# Substitutions in a minibinder facing a PhnB-like helix

A threonine on one helix of the target, a PhnB-like domain-containing protein, lay beneath several strands of a 90-residue minibinder. Its side chain offered both a hydroxyl for hydrogen bonding and a methyl group for nonpolar contact. All structures and binding effects described here were computed, and none was measured.

Target sequence: MTLAKNTVCIWYDRDAEEAARFYSTVFPDTELKAVHRAPSDYPAGKAGDVLTVDFTVAGIPCIGLNGGPAFKHSEAFSFQIATEDQEETDRYWNAIVGNGGQESACGWCKDKWGINWQITPSTLTEAMAAGGEEAKRAFEAMMEMGKIDVARIDAARRG

Starting binder: KKYKLNIEASKLKLSEDNLKKVLEKMQDILDNPDEYDDFYQIELSEIEDIDLDEDYIGILAYDKKKKIFNITYNYKGKIGYMVVTVEEIE

The predicted pose of the binder on its target:
């Protein structure tokens, strides 16, 4: 058994298990691994309540912590999920926004629990990496979008 | 009240019997809007009379304002989905 050197701990009010189960229905290499219950009472809950869950998000090891309502998520942290085409982009976006989430700009959205996601087609990432006028046009196109439109990015890349 | 359903679905399908139960739940939600919040969700395993293989994990969600159902599920690592857009025709 090998423990991950780096694990992302994500704060939830009380729904870490629900969140992990949801992510497992959306993203590849994403699954709920274990549920751990509180060994004693603590400020946000009672002995026997689900305290933490171990899960993955697209292969990234995470812990969900049911820490109570004290902390809120912000855009300062996000998962960036690469996609290959419009069908995959739409699938992830619709799943997050359609399960209590909220749209934002430039491929960003929030899930039901406030975690931020960037659903980012590879064509956009490639355009930005190319630099120059290609990157400029792709960037300007992206700034007019919520969910990324792959065809519009491709068109902007060509000029 | 009558509805037109526009369905986009994955290759991975629910069984015929389970799909029937999901559709019945969707119909119940549409027929009884005052009994459901503006955003409603339920795990597929909790739908009445559904007989899901225990390896399924799935969620049905409904956004009343957008009139869209989002059903997402995982079976042994394979992802499936249905997105159902609802139009009232009467």
């Amino acid at each position: 058994m090998t423990l991950a050197k780096n694990t992302v701990c994500i704060w939830y009010d009380r729904d870490a298990e629900e969140a992990a189960r949801f992510y497992s229905t959306v993203f590849p290499d994403t699954e709920l691994k274990a549920v751990h219950r509180a060994p004693s009472d603590y400020p946000a809950g009672k002995a026997g309540d689900v305290l933490t869950v171990d899960f993955t998000v697209a292969g990234i090891p995470c812990i969900g912590l049911n820490g109570g309502p004290a902390f809120k998520h912000s855009e300062a942290f996000s998962f960036q999920i690469a996609t290959e085409d419009q069908e995959e982009t739409d699938r992830y976006w619709n799943a997050i926004v359609g399960n209590g989430g909220q749209e934002s700009a430039c491929g960003w959205c929030k899930d039901k629990w406030g975690i931020n996601w960037q659903i980012t087609p590879s064509t956009l990432t490639e355009a930005m990496a190319a630099g120059g006028e290609e990157a400029k046009r792709a960037f300007e196109a992206m700034m007019e979008m919520g969910k990324i439109d792959v065809a519009r990015i491709d068109a902007a890349r060509r000029g | 009240k009558k509805y037109k359903l526009n369905i986009e679905a994955s290759k991975l399908k629910l069984s015929e019997d389970n799909l029937k139960k999901v559709l019945e739940k969707m119909q119940d939600i549409l027929d009884n809007p005052d009994e459901y919040d503006d955003f409603y969700q339920i795990e597929l395993s909790e739908i009445e009379d559904i007989d899901l293989d225990e390896d399924y994990i799935g969620i049905l969600a409904y956004d009343k304002k957008k009139k869209i159902f989002n059903i997402t599920y995982n079976y042994k690592g394979k992802i499936g989905y249905m997105v159902v857009t609802v139009e009232e025709i009467e």

That threonine was T25. The site also included its helical neighbours E18, R21, F22 and S24, a second helix bearing R91 and N94, and loop residues such as N99 and K112. Each variant was compared with the parent sequence, meaning the best design up to that point. Every substitution was in the binder.

## Q41I

Q41I was predicted to be very harmful. On strand 2, Q41 had hydrogen-bonded to the target's E18 and K112, whereas the variant could not be placed reliably. Isoleucine cannot form such bonds and probably suited these charged neighbours poorly.

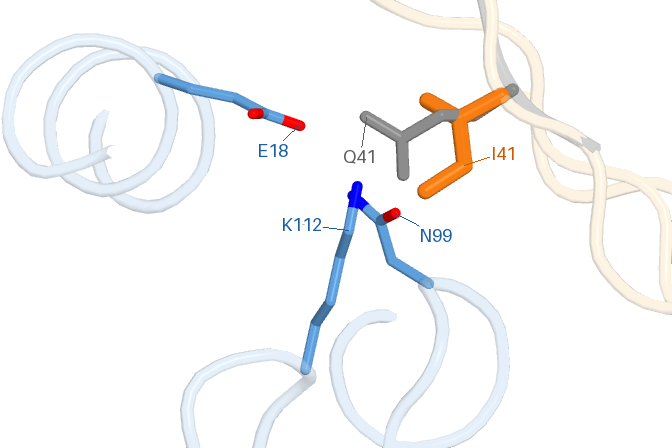
Q41I laid onto the parent's pose near target E18, N99 and K112, with the old side chain gray, the new one orange and target residues blue. The close-ups each come from a single predicted structure, whose polar contacts are dashed; the discussion ignores those that don't recur across predictions.

## Y73E

With Y73E, the modelled interface improved, and this variant became the parent sequence. Both tyrosine and glutamate at this strand 4 position only grazed the target's T25, so direct contacts did not explain the gain.

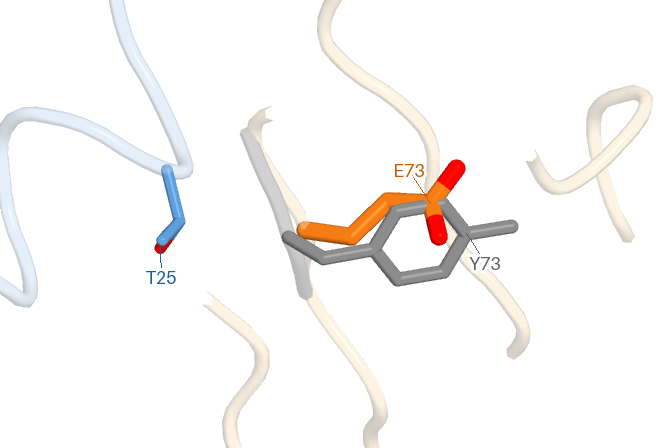
Y73E beside target T25.

## K66L

K66L was predicted to be harmful. The loop lysine had brushed the target's V97, while leucine kept no lasting contact. A largely exposed position may have favored the charged side chain.

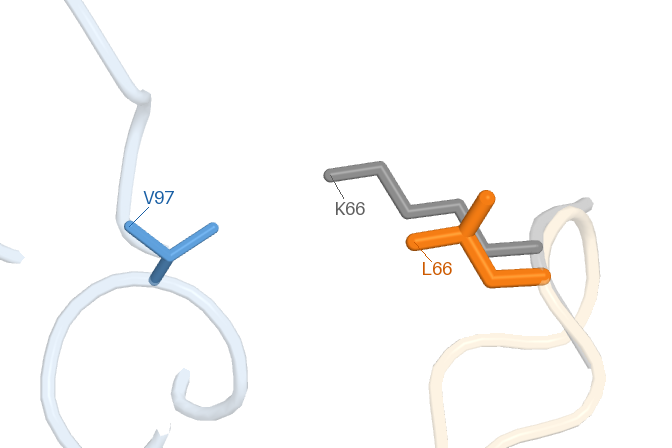
K66L near target V97.

## I79S

The modelled interface deteriorated with I79S. On strand 5, isoleucine had rested against the target's T25, V26 and F27. Serine only skimmed T25, V26 and R91, and was probably too short to cover this patch.

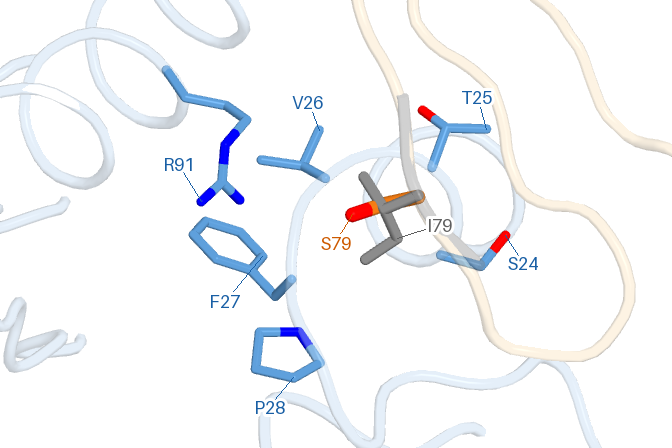
I79S with target S24 through P28 and R91.

## E73Q

E73Q proved harmful in the prediction. Glutamine grazed the target's T25 as glutamate had, and the binder's Y81 even gained a hydrogen bond to target E87. The contacts left the decline unexplained, though the lost negative charge may have mattered.

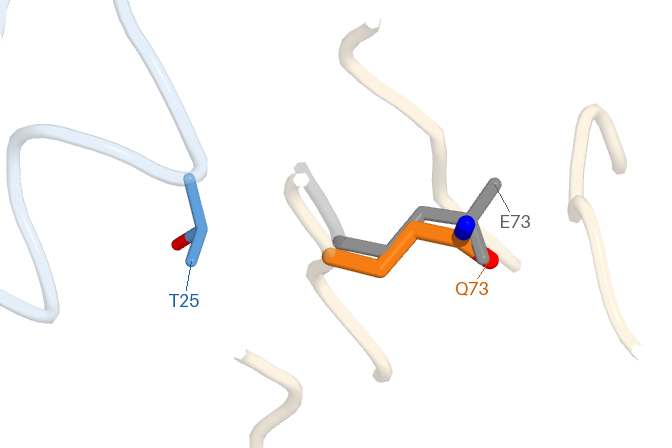
E73Q beside target T25.

## I57M/I59L/N74D

Under I57M/I59L/N74D, the modelled interface deteriorated sharply. In the parent, strand 3 had set I57 against the target's R21 and T25, and I59 against F22. N74, on strand 4, had hydrogen-bonded to the target's S24 backbone.

No dependable arrangement emerged for the variant. Aspartate lacks asparagine's side-chain hydrogen-bond donor, and both isoleucine replacements altered shape, but no single substitution could be blamed.

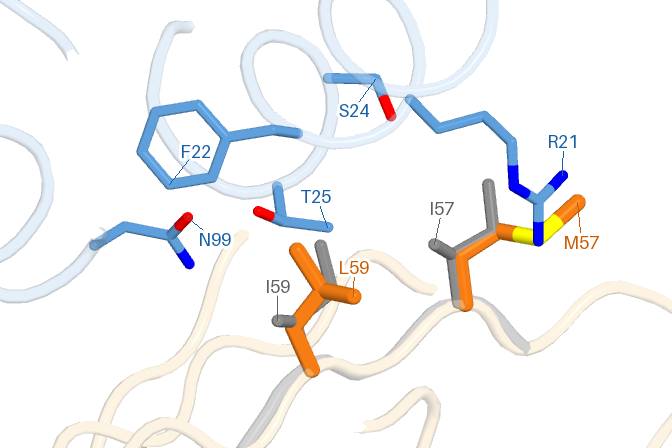
I57M and I59L laid onto the parent's pose near target R21, F22, S24, T25 and N99.

## Q41I/E43D/T72K

Q41I/E43D/T72K was predicted to be severely harmful. Besides the hydrogen bonds of Q41, the parent had a salt bridge from E43 to target R21 and a hydrogen bond from T72 to target T25. The variant's position on the target was uncertain. Aspartate shortened the acid's reach and lysine added bulk and charge, but Q41I alone had already been very damaging, so their effects remained unknown.

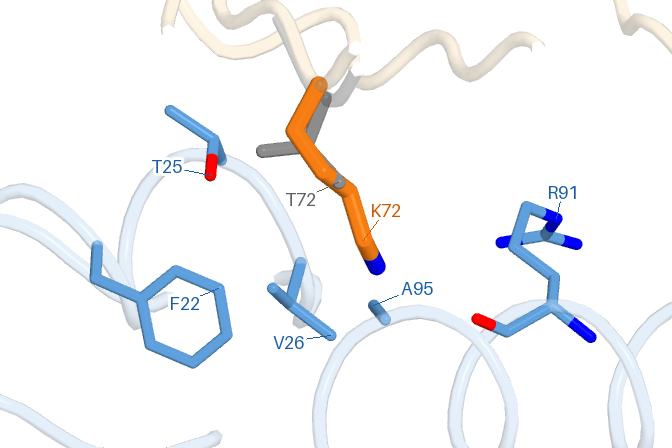
T72K laid onto the parent's pose among target F22, T25, V26, R91 and A95.

## I79Y

I79Y caused a large deterioration in the modelled interface. Isoleucine had fitted against the target's T25, V26 and F27, but tyrosine yielded no trustworthy binding geometry. Its rigid ring may have been too bulky where this helix gave way to a loop.

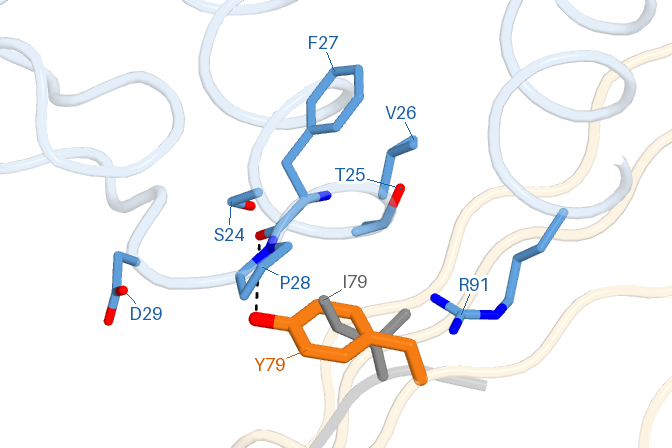
I79Y with target S24 through D29 and R91.

## Q41T/I59F/E73S

Q41T/I59F/E73S was predicted to be harmless, performing about like the parent sequence, which was retained. T41 kept the hydrogen bond to target K112 but lost that to E18. F59 extended its contact from target F22 to E18, R21 and T25. S73 still grazed T25, and the binder's Y81 gained a hydrogen bond to target E87. Gains and losses may have cancelled.

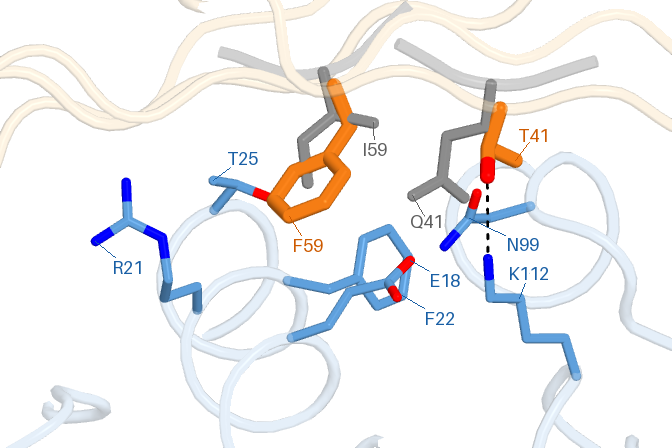
I59F and Q41T with target E18, R21, F22, T25, N99 and K112.

## E43Q

The predicted effect of E43Q was strongly harmful. Glutamate on strand 2 had formed a salt bridge with the target's R21, which glutamine scarcely reached. The binder's Q41 also lost its hydrogen bond to target E18. Since glutamine is nearly the same size as glutamate, charge was the likely cause.

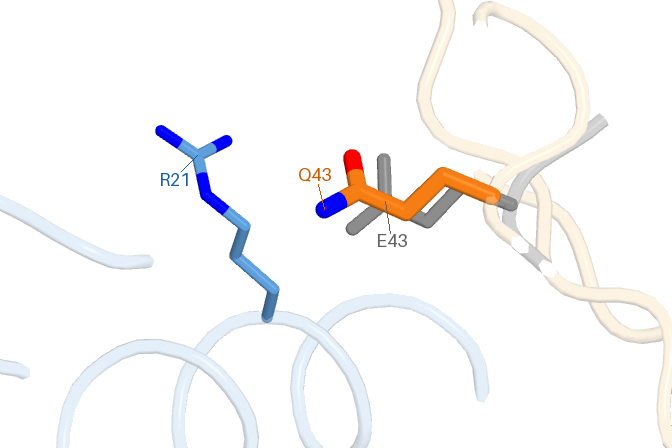
E43Q facing target R21.

## I57W

With I57W, the modelled interface deteriorated badly. Isoleucine had lain against the target's R21 and T25, while the tryptophan variant had no reliable placement. The large indole may have crowded the helix.

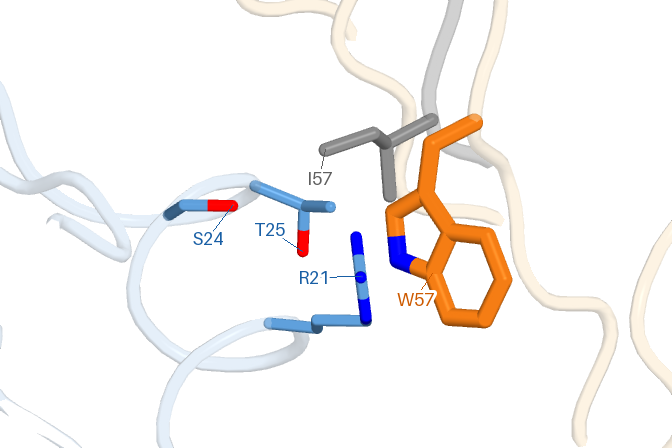
I57W near target R21, S24 and T25.

## F39Y/Q41N/I57V

F39Y/Q41N/I57V was predicted to be highly harmful. On strand 2, Y39 still met target G100 but lost phenylalanine's contact with N99. N41 hydrogen-bonded to N99 instead of E18 and K112. V57 preserved the contacts with target R21 and T25, although the binder's I79 lost its hold on T25. The rearrangement around strand 2 was a plausible cause, but the substitutions were not separated.

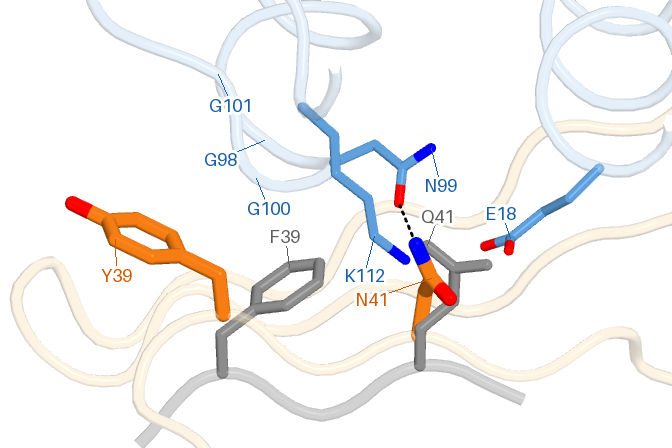
Q41N and F39Y with target E18, G98 through G101 and K112.

## I79Q/V83I/T85E

I79Q/V83I/T85E was predicted to be helpful, and all three strand 5 substitutions entered the parent sequence. Q79 gave up isoleucine's nonpolar contacts with target V26 and F27, stayed against T25, and hydrogen-bonded to the backbone of S24 and F27. Helix ends often expose backbone groups that a flexible amide can reach.

I83 reached target N94, where valine had made no steady contact. Neither residue at position 85 engaged the target consistently. The benefit could be assigned only to the combination.

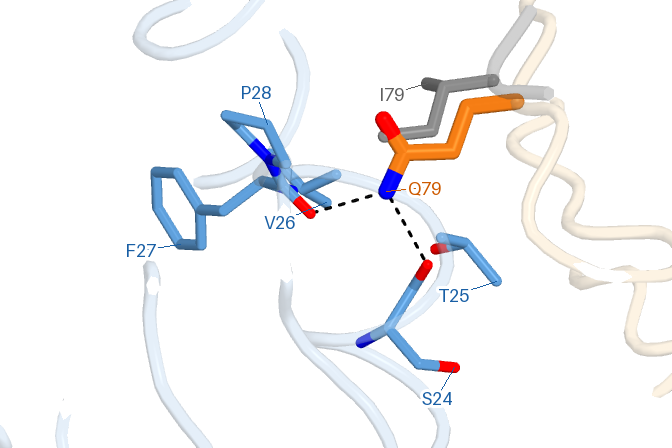
I79Q with target S24, T25, V26, F27 and P28.

## Q79W

The modelled interface deteriorated greatly with Q79W. Tryptophan kept the hydrogen bond to the target's S24 backbone and spread across T25 through P28, but lost the bond to F27.

Elsewhere, the binder's F39, I59 and T72 gained contacts with target K112, T25 and A95, respectively, while N74 no longer lay against S24 and T25. As with tyrosine, a large ring seemed to disturb the fit, despite the added contacts.

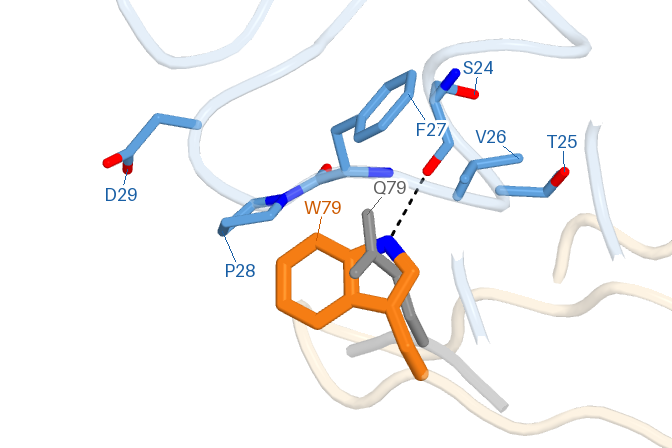
Q79W with target S24 through D29.

## E73W

E73W was predicted to do substantial harm. Like glutamate, tryptophan only brushed the target's T25, and the binder's T72 gained contact with target A95. Neither observation explained the loss, which may have reflected an indirect effect on the binder's sheet.

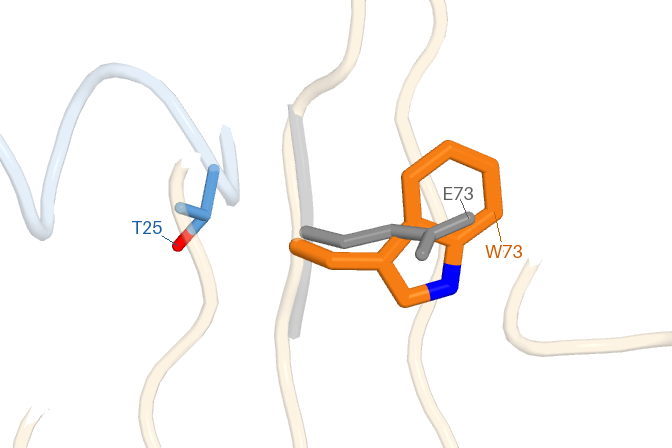
E73W beside target T25.

## Q41S

Q41S improved the modelled interface and was carried into the parent sequence. Glutamine, which in the outgoing parent had hydrogen-bonded only to target E18, gave way to a serine bonded to K112. The binder's F39 also settled against K112, and E43 lay more closely along R21. A small polar residue may have left its neighbours room to fit.

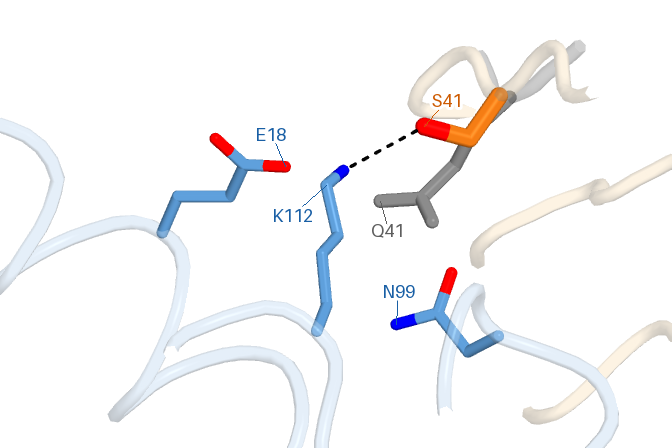
Q41S near target E18, N99 and K112.

## E43Y

E43Y was harmful according to the model. Tyrosine remained against the target's R21 and hydrogen-bonded to it, but could not reproduce glutamate's salt bridge. Together with E43Q, this suggested that a neutral partner served the arginine less well.

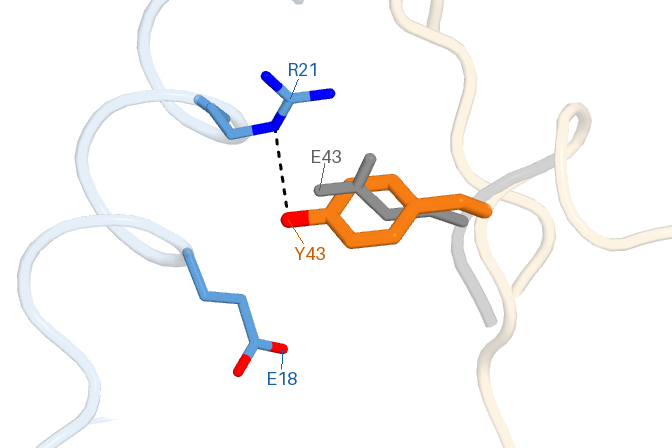
E43Y with target E18 and R21.

## The resulting design

The best design carried Q41S/Y73E/I79Q/V83I/T85E. Its interface was modelled with confidence and was predicted to be far better than the starting one.

Resulting binder: KKYKLNIEASKLKLSEDNLKKVLEKMQDILDNPDEYDDFYSIELSEIEDIDLDEDYIGILAYDKKKKIFNITENYKGKQGYMIVEVEEIE

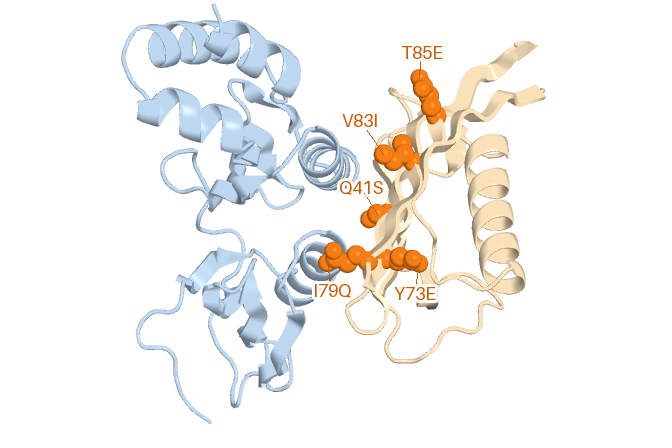
The whole complex, with the target pale blue, the binder pale orange and side chains that differ from the start as orange spheres.

## What the predictions favored

The predictions favored a close fit around the target's T25, supplied by the binder's I57, T72, N74 and Q79, with I59 against target F22. Position 57 suited a compact aliphatic side chain. Position 79 suited medium size: isoleucine for nonpolar contact or, in the best combination, glutamine for bonding to the target backbone. Serine and large aromatics were disfavored there, as was tryptophan at 57.

On strand 2, the preferred residues were a negatively charged glutamate at 43, facing target R21, and a small polar serine at 41, facing K112. A neutral residue at 43 or isoleucine at 41 was best avoided. The binder's F39 covered target N99, G100 and K112, while N70, Y81 and I83 met G98, R91 and N94, although none of these binder positions was tested alone.

At the periphery, the predictions preferred lysine to leucine at binder position 66, and glutamate to tyrosine, glutamine or tryptophan at 73. Across the site, suitable size and charge appeared to matter more than simply touching more of the target.